# Stepwise replacements in a nanobody designed against bacterial thiol reductase thioredoxin

Target, bacterial thiol reductase thioredoxin: MFQDFDPHRPEPARESVDAMKGPAVLEFGANWCPICQGAQPLIKAALDKHPEIEHIKVEDGKGKPLGRSYKVKLWPTLIFLKDGQEVARLVRPDNGGAIAKALAEL

Starting nanobody, numbered sequentially along the chain: QVQLQESGGGLVAAGGSLRLSCAASGNTFSINLMGWYRQAPGKERELVASIVGDVETHYADSVKGRFTISRDNAKNTVYLAMASLKPEDTAVYYCAAATGLLFRRDNRWTFDADYWGQGTQVTVSS

This is the structural model for those sequences.
């Protein structure tokens, strides 16, 4: 079951993300990334418990501005946003407890 | 179990430089985030710099441009190169390690460390 990053979906502009209201999670990664693939069950399990939290999956890569604006350097990286403001980030999640802890900041 | 051992502290004149080292030993498999905290007398411990893997760095605003964190994953060792030192940098510096979760709280980066070193004193004289 694999349909995480859509290479045909344009990424949102940083200004649009900054203007968002409410809780959200940006997920940066790529479909071919093995660490991203391994993290998908953990991320899905955690976020399925919180349908009120907007989950935006963004394919990242060289020259893509949104990931550069957040200085993302490793995949997957989760950026936890409250009213468009970063309150936490989690790089390469390997357990559900860390994700739940970050979600508690929203 | 992870054990963290700091070294490299000492007394230095303002404008000088020091390099701190922190070696991690034990079961370091899950340690993706390492960093340096500092605590001056009568003040709360604050995150100075952190590194995830050997590439993703975050700095306190007060040290940006003067301090550089780096990591040698083969040796499980993190370094803090401190330049242009000021008397305000005087503190006990603690190595800390955790998974990869960073918080942005009160306009500052921080993490909940799973492991701490015993600290190394840095004293910057006028």
């Amino acid at each position: 079951m694999f349909q995480d990053f859509d290479p045909h979906r344009p990424e949102p502009a940083r200004e649009s993300v900054d203007a968002m209201k409410g809780p959200a999670v940006l997920e940066f990664g790529a479909n071919w990334c093995p660490i991203c693939q391994g993290a998908q069950p953990l991320i899905k399990a955690a976020l399925d418990k919180h349908p009120e939290i907007e989950h935006i999956k963004v394919e990242d890569g060289k020259g893509k501005p949104l990931g550069r604006s957040y200085k993302v350097k490793l995949w997957p990286t989760l950026i936890f946003l409250k009213d468009g403001q970063e309150v936490a980030r989690l790089v390469r999640p390997d357990n559900g407890g860390a994700i739940a802890k970050a979600l508690a900041e929203l | 179990q992870v054990q963290l051992q700091e070294s490299g502290g000492g007394l230095v004149a303002a404008g000088g430089s020091l390099r701190l080292s922190c070696a991690a030993s034990g079961n370091t498999f899950s340690i993706n985030l390492m960093g340096w905290y500092r605590q001056a007398p009568g003040k709360e411990r604050e995150l100075v710099a952190s590194i995830v893997g050997d590439v993703e760095t975050h700095y306190a605003d007060s040290v940006k441009g003067r301090f550089t964190i780096s990591r040698d994953n083969a040796k499980n060792t993190v370094y803090l190169a401190m330049a242009s030192l000021k008397p305000e940098d005087t503190a006990v510096y603690y190595c800390a390690a955790a998974t990869g979760l960073l918080f942005r709280r009160d306009n500052r980066w921080t993490f909940d460390a799973d492991y701490w070193g015993q600290g190394t004193q840095v004293t910057v004289s006028s």

All structures and effects on binding described here are computed predictions, not measurements.

## Step 1: T99A and L102F

In terms of predicted binding, T99A and L102F in CDR3 make the binder far inferior to the parent sequence, here the starting design. Binder T99 only grazes target N95, whereas L102 lies against target R89 and shares a backbone hydrogen bond with it. The variant cannot be placed reliably. An aromatic ring may fit poorly beside this strand, although the replacements are not tested separately. Neither is kept.

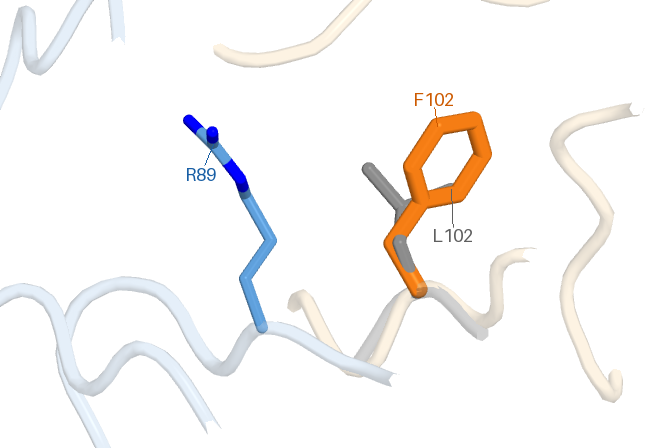
L102F beside target R89, with the old side chain gray, the new one orange and the target blue. Each close-up shows one of several predicted models, with close polar atoms joined by dashes; the text goes by what most predictions agree on, which may be fewer bonds.

## Step 2: E56I and F103L

With E56I in CDR2 and F103L in CDR3 in place, predicted binding falls, and the pair is dropped. Binder I56 still meets target K73 but lacks the charge for a salt bridge to R89. Binder L103 retains target E105 but no longer reaches K101. Binder V52 and V55 also leave target L74, and a new hydrogen bond from binder S30 to target D94 apparently does not compensate.

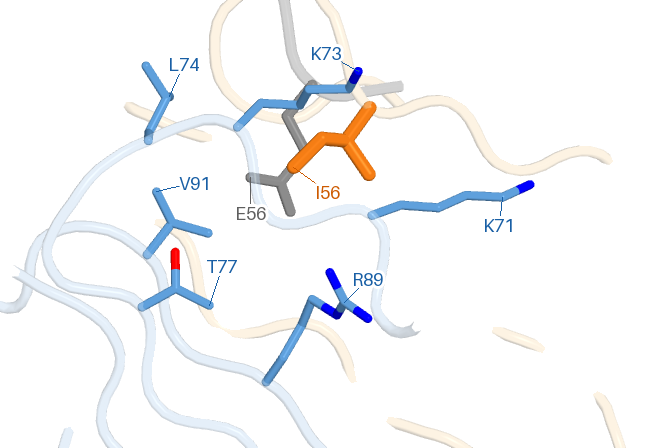
E56I among target K73, L74 and R89.

## Step 3: V55Q, F103R and R104N

When V55Q, F103R and R104N are applied, binding is expected to weaken sharply, so none is retained. In the parent sequence, V55 of CDR2 covers target K73 and L74, F103 rests on target K101 and E105, and R104 pairs its backbone with target V87. No dependable arrangement emerges, possibly because hydrophobic surfaces in both loops become polar.

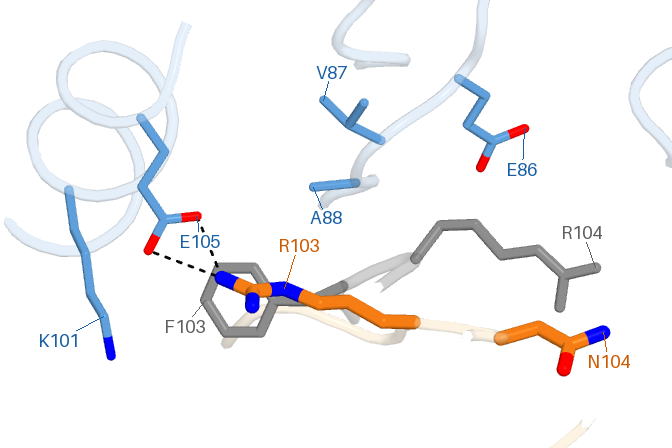
F103R and R104N near target V87, K101 and E105.

## Step 4: F29S and T99S

F29S and T99S are predicted to make the binder superior to the parent sequence, and both are carried forward. Binder position 29 in CDR1 has no persistent target contact as either residue. In CDR3, a faint contact of T99 with target N95 gives way to a faint one of S99 with target A98. The contacts do not explain the gain.

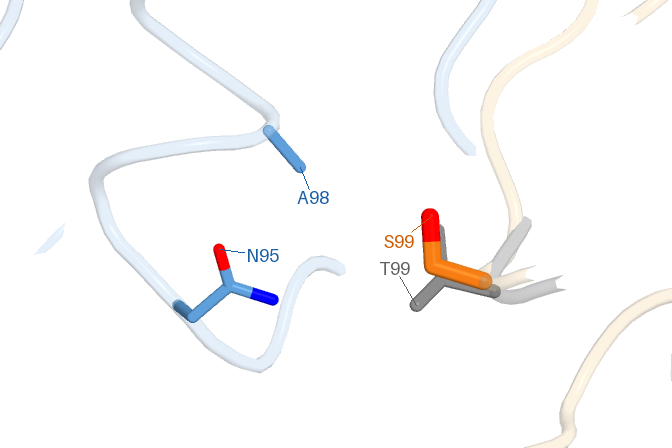
T99S near target N95 and A98.

## Step 5: V52I, G53D and E56D

With V52I, G53D and E56D in CDR2, predicted binding rises, and all three enter the parent sequence. Binder I52 keeps valine's hydrophobic contacts with target L74 and V91. Binder D53, where glycine had no lasting contact, meets target L74 and forms a salt bridge with R92. The shorter D56 gives up the salt bridge to target R89 and settles against K73 and L74. The new charge pair and fuller coverage of target L74 plausibly help, but no replacement can be credited alone.

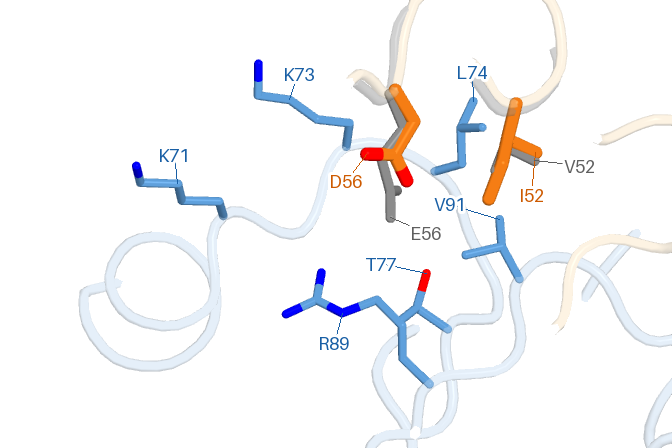
E56D and V52I among target K73, L74, R89 and V91.

## Step 6: D56L, L101I and F103Y

When D56L, L101I and F103Y are applied, modelled binding weakens greatly, and the set is discarded. Binder L56 leaves target K73 and L74 and merely brushes K71. Binder I101 keeps target K101 and A102 but loses L90, while Y103 adds target A88 alongside E105. The backbone hydrogen bond from binder G100 to target V91 disappears, suggesting that CDR3 sits less well along the strand.

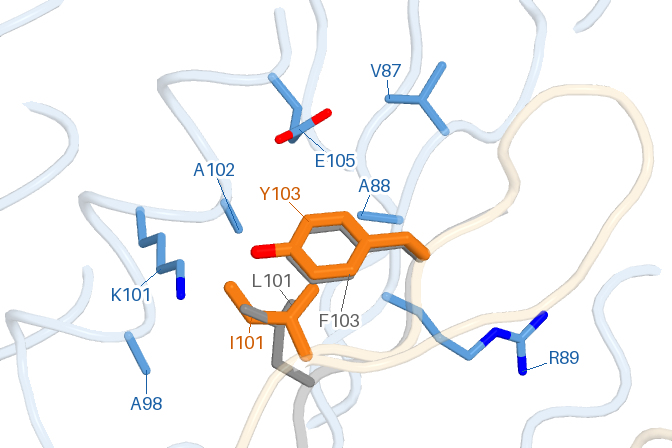
L101I and F103Y near target A88, K101, A102 and E105.

## Step 7: L101I, R104V and D112E

For predicted binding, L101I, R104V and D112E in CDR3 leave the binder inferior to the parent sequence, which stands. Binder V104 preserves the backbone pairing with target V87, and E112 the salt bridge to target K101, though without aspartate's close packing. As in step 6, I101 misses target L90 and binder G100 loses its bond to target V91. The recurrence suggests, without isolating the cause, that isoleucine's branching near the backbone suits this space less than leucine's shape.

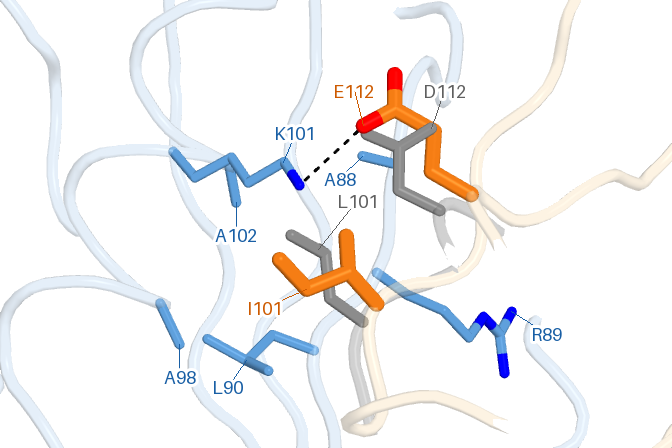
L101I and D112E near target L90, K101 and A102.

## Step 8: D56Y and G100W

With D56Y and G100W in place, predicted binding falls steeply, and neither is kept. The parent sequence sets D56 against target K73 and L74 and bonds the G100 backbone to target V91. The variant has no reliable placement. Tryptophan may be too bulky where the backbones approach, although tyrosine could also disturb CDR2.

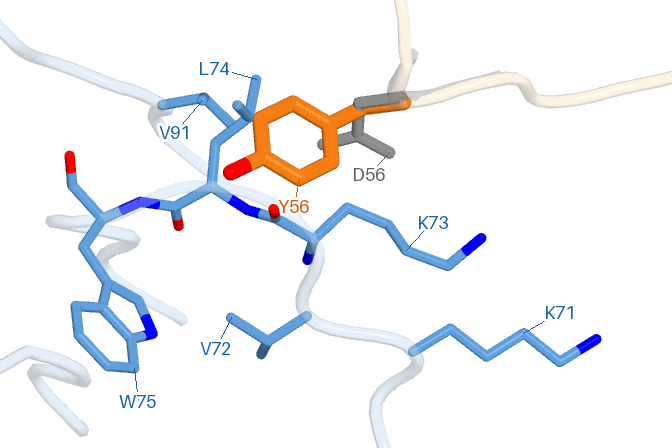
D56Y overlaid on the parent pose near target K73, L74 and V91.

## Step 9: D54E, A98G and R104L

When D54E, A98G and R104L are applied, binding is expected to strengthen, and this variant becomes the parent sequence. Binder positions 54 in CDR2 and 98 in CDR3 make no sustained target contact before or after. Binder L104 keeps both the backbone bond and the packing with target V87, a hydrophobic neighbor that may suit leucine. Binder N32 in CDR1 gains a hydrogen bond to the backbone of target R92, so the benefit could partly be indirect.

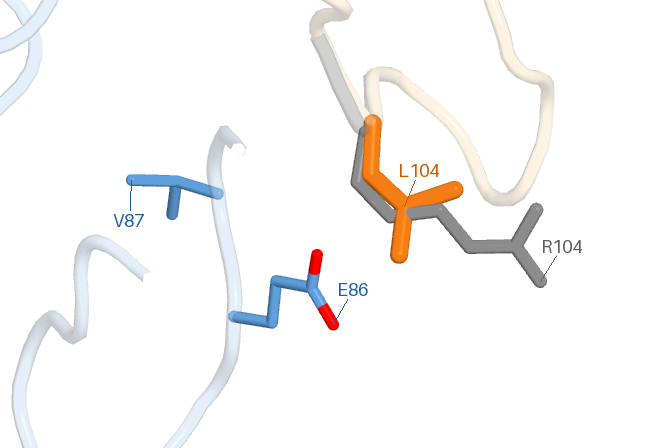
R104L beside target E86 and V87.

## Step 10: L101E, L102D and L104K

L101E, L102D and L104K are predicted to make the binder far inferior to the parent sequence and are rejected. Binder L101 normally nestles among target L90, K101 and A102, while L102 and L104 pair with the target backbone at R89 and V87. No trustworthy complex results, probably because charged groups are costly to bury along this stretch.

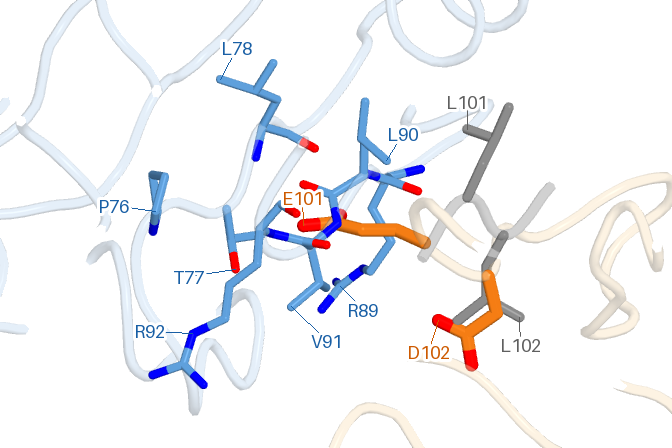
L101E and L102D overlaid on the parent pose near target R89, L90 and V91.

## Step 11: V55D and L102V

With V55D and L102V in place, computed binding drops sharply, and the parent sequence stands. Binder D55 loses valine's contact with target L74 and only skims K73. Binder V102 keeps the backbone bond to target R89 and also lies against that residue. The visible loss is thus hydrophobic contact in CDR2, though a cost from V102 cannot be excluded.

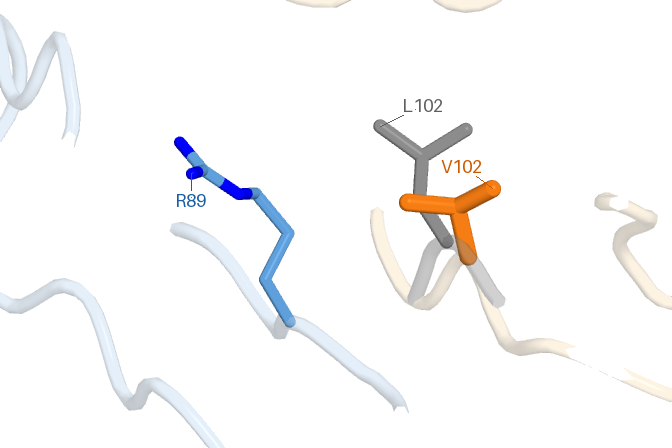
L102V beside target R89.

## Step 12: N32R and D56W

When N32R and D56W are applied, binding is predicted to weaken greatly, and both are dropped. Binder R32 retains hydrogen bonds to the target backbone at V91 and R92 and adds a salt bridge to D94. Binder W56, however, moves from target K73 and L74 to R89. Binder I52 loses target L74, D53 its salt bridge and G100 its backbone bond, which together appear to outweigh the added charge pair.

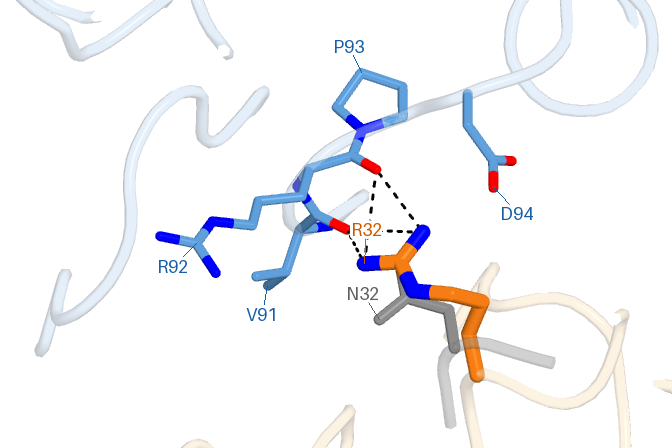
N32R near target V91, R92 and D94.

## Step 13: D56V and L102D

In terms of modelled binding, D56V and L102D make the binder far inferior to the parent sequence, and neither is retained. Binder D56 had adjoined target K73 and L74, and L102 had paired with target R89, but the variant's position is uncertain. Aspartate might seem a natural partner for that arginine, yet it favors strand geometry less than leucine and may unsettle the pairing.

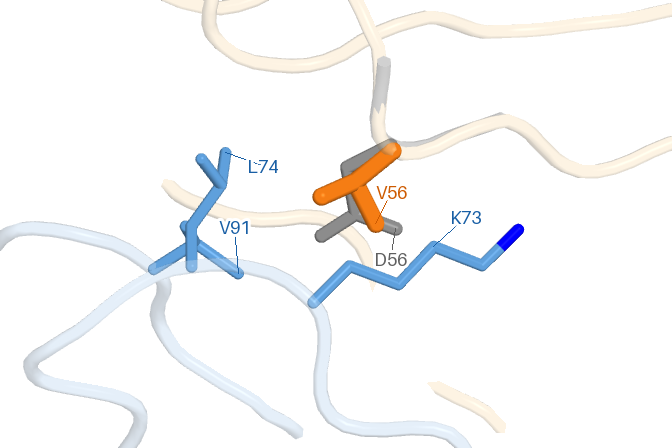
D56V overlaid on the parent pose near target K73, L74 and V91.

## Step 14: V55L and L102I

With V55L and L102I in place, predicted binding falls steeply, so the pair is discarded. Binder L55 trades valine's close fit against target L74 for glancing contact with K73 and L74. Binder I102 holds its backbone bond, but binder W109 in CDR3 loses target R89. Both replacements conserve hydrophobicity, which suggests that shape matters at one or both sites.

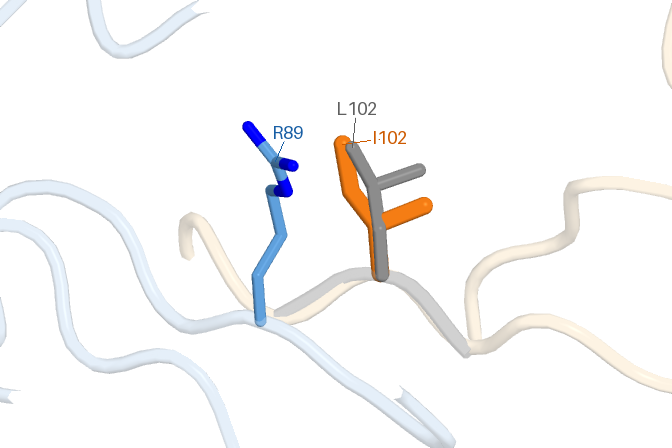
L102I beside target R89.

## Step 15: I52G, G100S and L104F

When I52G, G100S and L104F are applied, binding is expected to weaken severely, and none is kept. Glycine removes the binder side chain that covers target L74 and V91, while the other replacements alter residues whose backbones bond to target V91 and V87. Lost hydrophobic contact is a plausible cause, but no credible pose is available to check it.

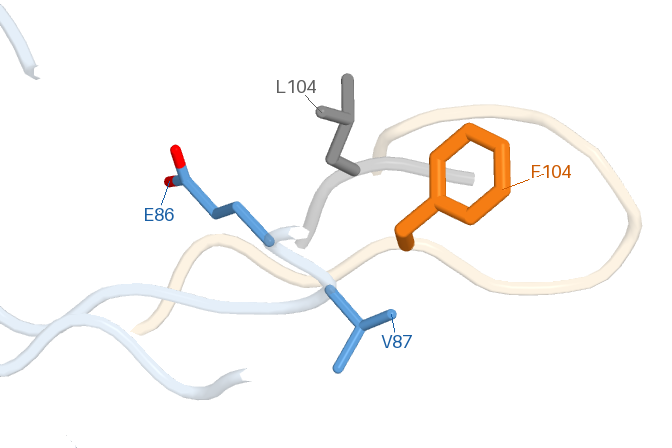
L104F beside target E86 and V87.

## Step 16: I52V, L102P and L104V

I52V, L102P and L104V are predicted to leave the binder far inferior to the parent sequence, which is retained. The variant finds no well-defined placement. Earlier designs maintain contact with target L74 and V91 using V52, and with target V87 using V104. Proline is the likeliest problem, since it lacks the amide hydrogen that could support backbone pairing with target R89.

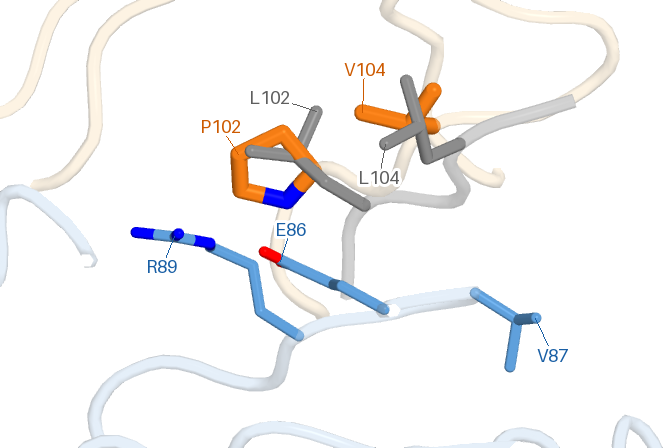
L104V and L102P overlaid on the parent pose near target E86, V87 and R89.

## Step 17: N32K, G100D and R105D

With N32K, G100D and R105D in place, computed binding falls sharply, and the set is rejected. Binder K32 gains a salt bridge to target D94, but neither it nor D100 bonds to target V91. In CDR3, D105 loses arginine's salt bridge to target E105, as expected from a charge reversal. The binder shifts, separating its I52 from target L74 and breaking the salt bridge from its D53 to target R92.

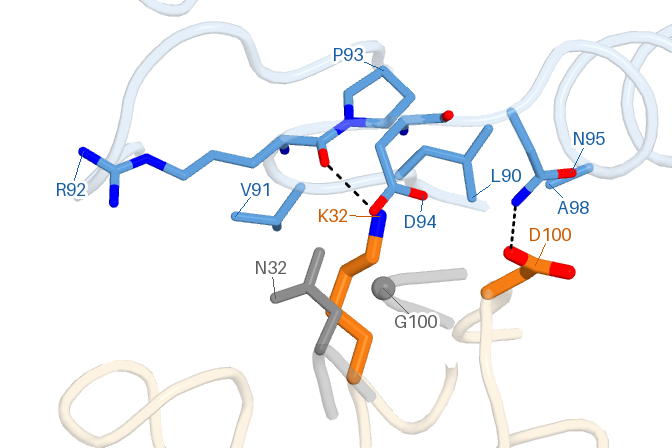
G100D and N32K near target L90, V91, R92 and D94.

## Step 18: D56Y, L104M and D112L

When D56Y, L104M and D112L are applied, modelled binding weakens greatly, and the parent sequence stands. Binder Y56 leaves target K73 and L74 for K71 and a hydrogen bond with R89, while binder I52 also loses target L74. Binder M104 keeps only the backbone bond to target V87, and L112 touches target K101 without pairing with its charge. The cost may be spread over both loops.

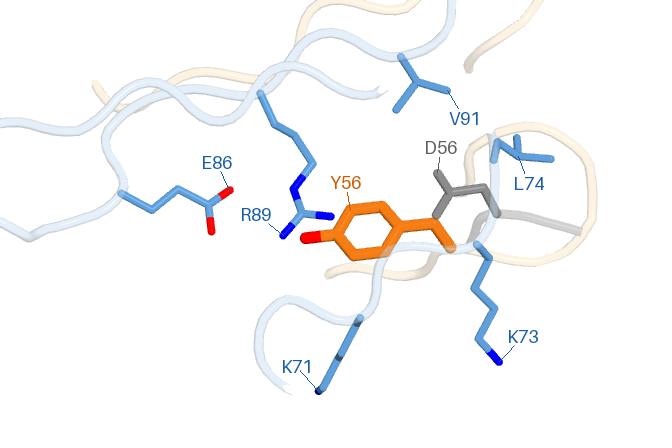
D56Y among target K71, K73, L74 and R89.

## Step 19: D56F, L102V and L104N

For predicted binding, D56F, L102V and L104N make the binder far inferior to the parent sequence, and none is kept. Binder V102 and N104 preserve their backbone pairing, and N104 adds a bond to the backbone of target E86. Binder F56 turns toward target K71 and R89, while I52 loses target L74, and N32 and D53 lose their bonds to target R92. As in steps 12 and 18, an aromatic residue at position 56 seems to displace CDR2.

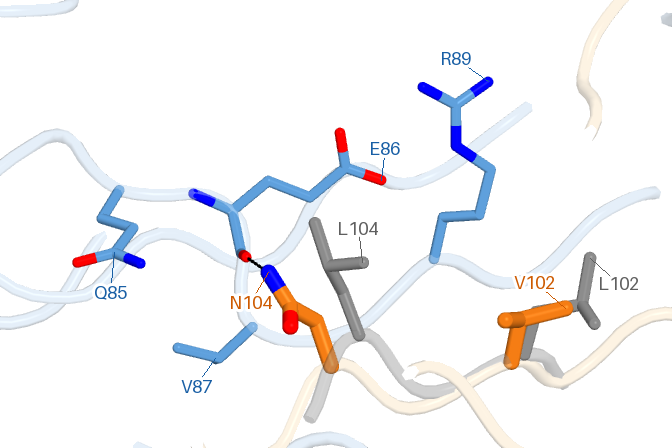
L104N and L102V near target E86, V87 and R89.

## Combined replacements: F29S, V52I, G53D, D54E, E56D, A98G, T99S and R104L

The best design overall carries the replacements of steps 4, 5 and 9. It is predicted to bind far better than the starting nanobody, with a confidently modelled interface.

Final sequence: QVQLQESGGGLVAAGGSLRLSCAASGNTSSINLMGWYRQAPGKERELVASIIDEVDTHYADSVKGRFTISRDNAKNTVYLAMASLKPEDTAVYYCAAGSGLLFLRDNRWTFDADYWGQGTQVTVSS

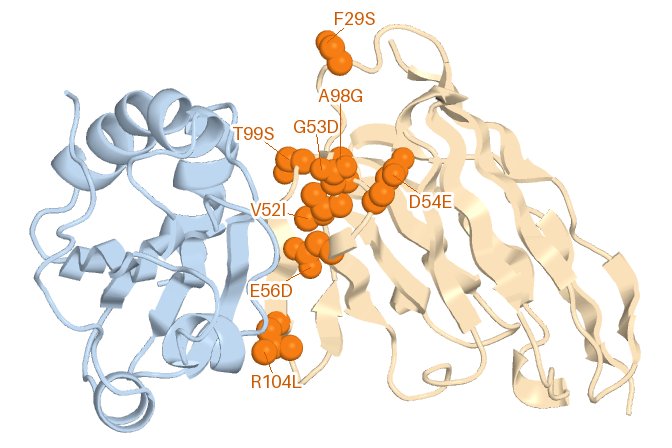
The final complex, with the target pale blue, the binder pale orange and side chains that differ from the start as orange spheres.

## What the predictions favor

The predictions favor a CDR3 that runs along the target strand, with binder G100, L102 and L104 bonding through their backbones to target V91, R89 and V87. Leucine at binder position 101 spans target L90 and the adjacent helix, against which binder F103 also rests. Complementary charges complete this side, pairing binder R105 with target E105 and binder D112 with target K101.

Around target L74, they favor the aliphatic binder residues I52 and V55, with aspartate at position 53 to meet target R92 and at position 56 beside target K73. The small, polar binder N32 supplies hydrogen bonds to the target backbone.

The predictions disfavor hydrophobic or aromatic residues at binder position 56, side chains at 100, isoleucine at 101, long basic residues at 32 and charges in place of the CDR3 leucines. Every variant altering binder V55 or L102 fares far worse, even with conservative replacements, and added salt bridges do not rescue designs that lose existing contacts. Because replacements always come in groups, these preferences for single positions remain inferences.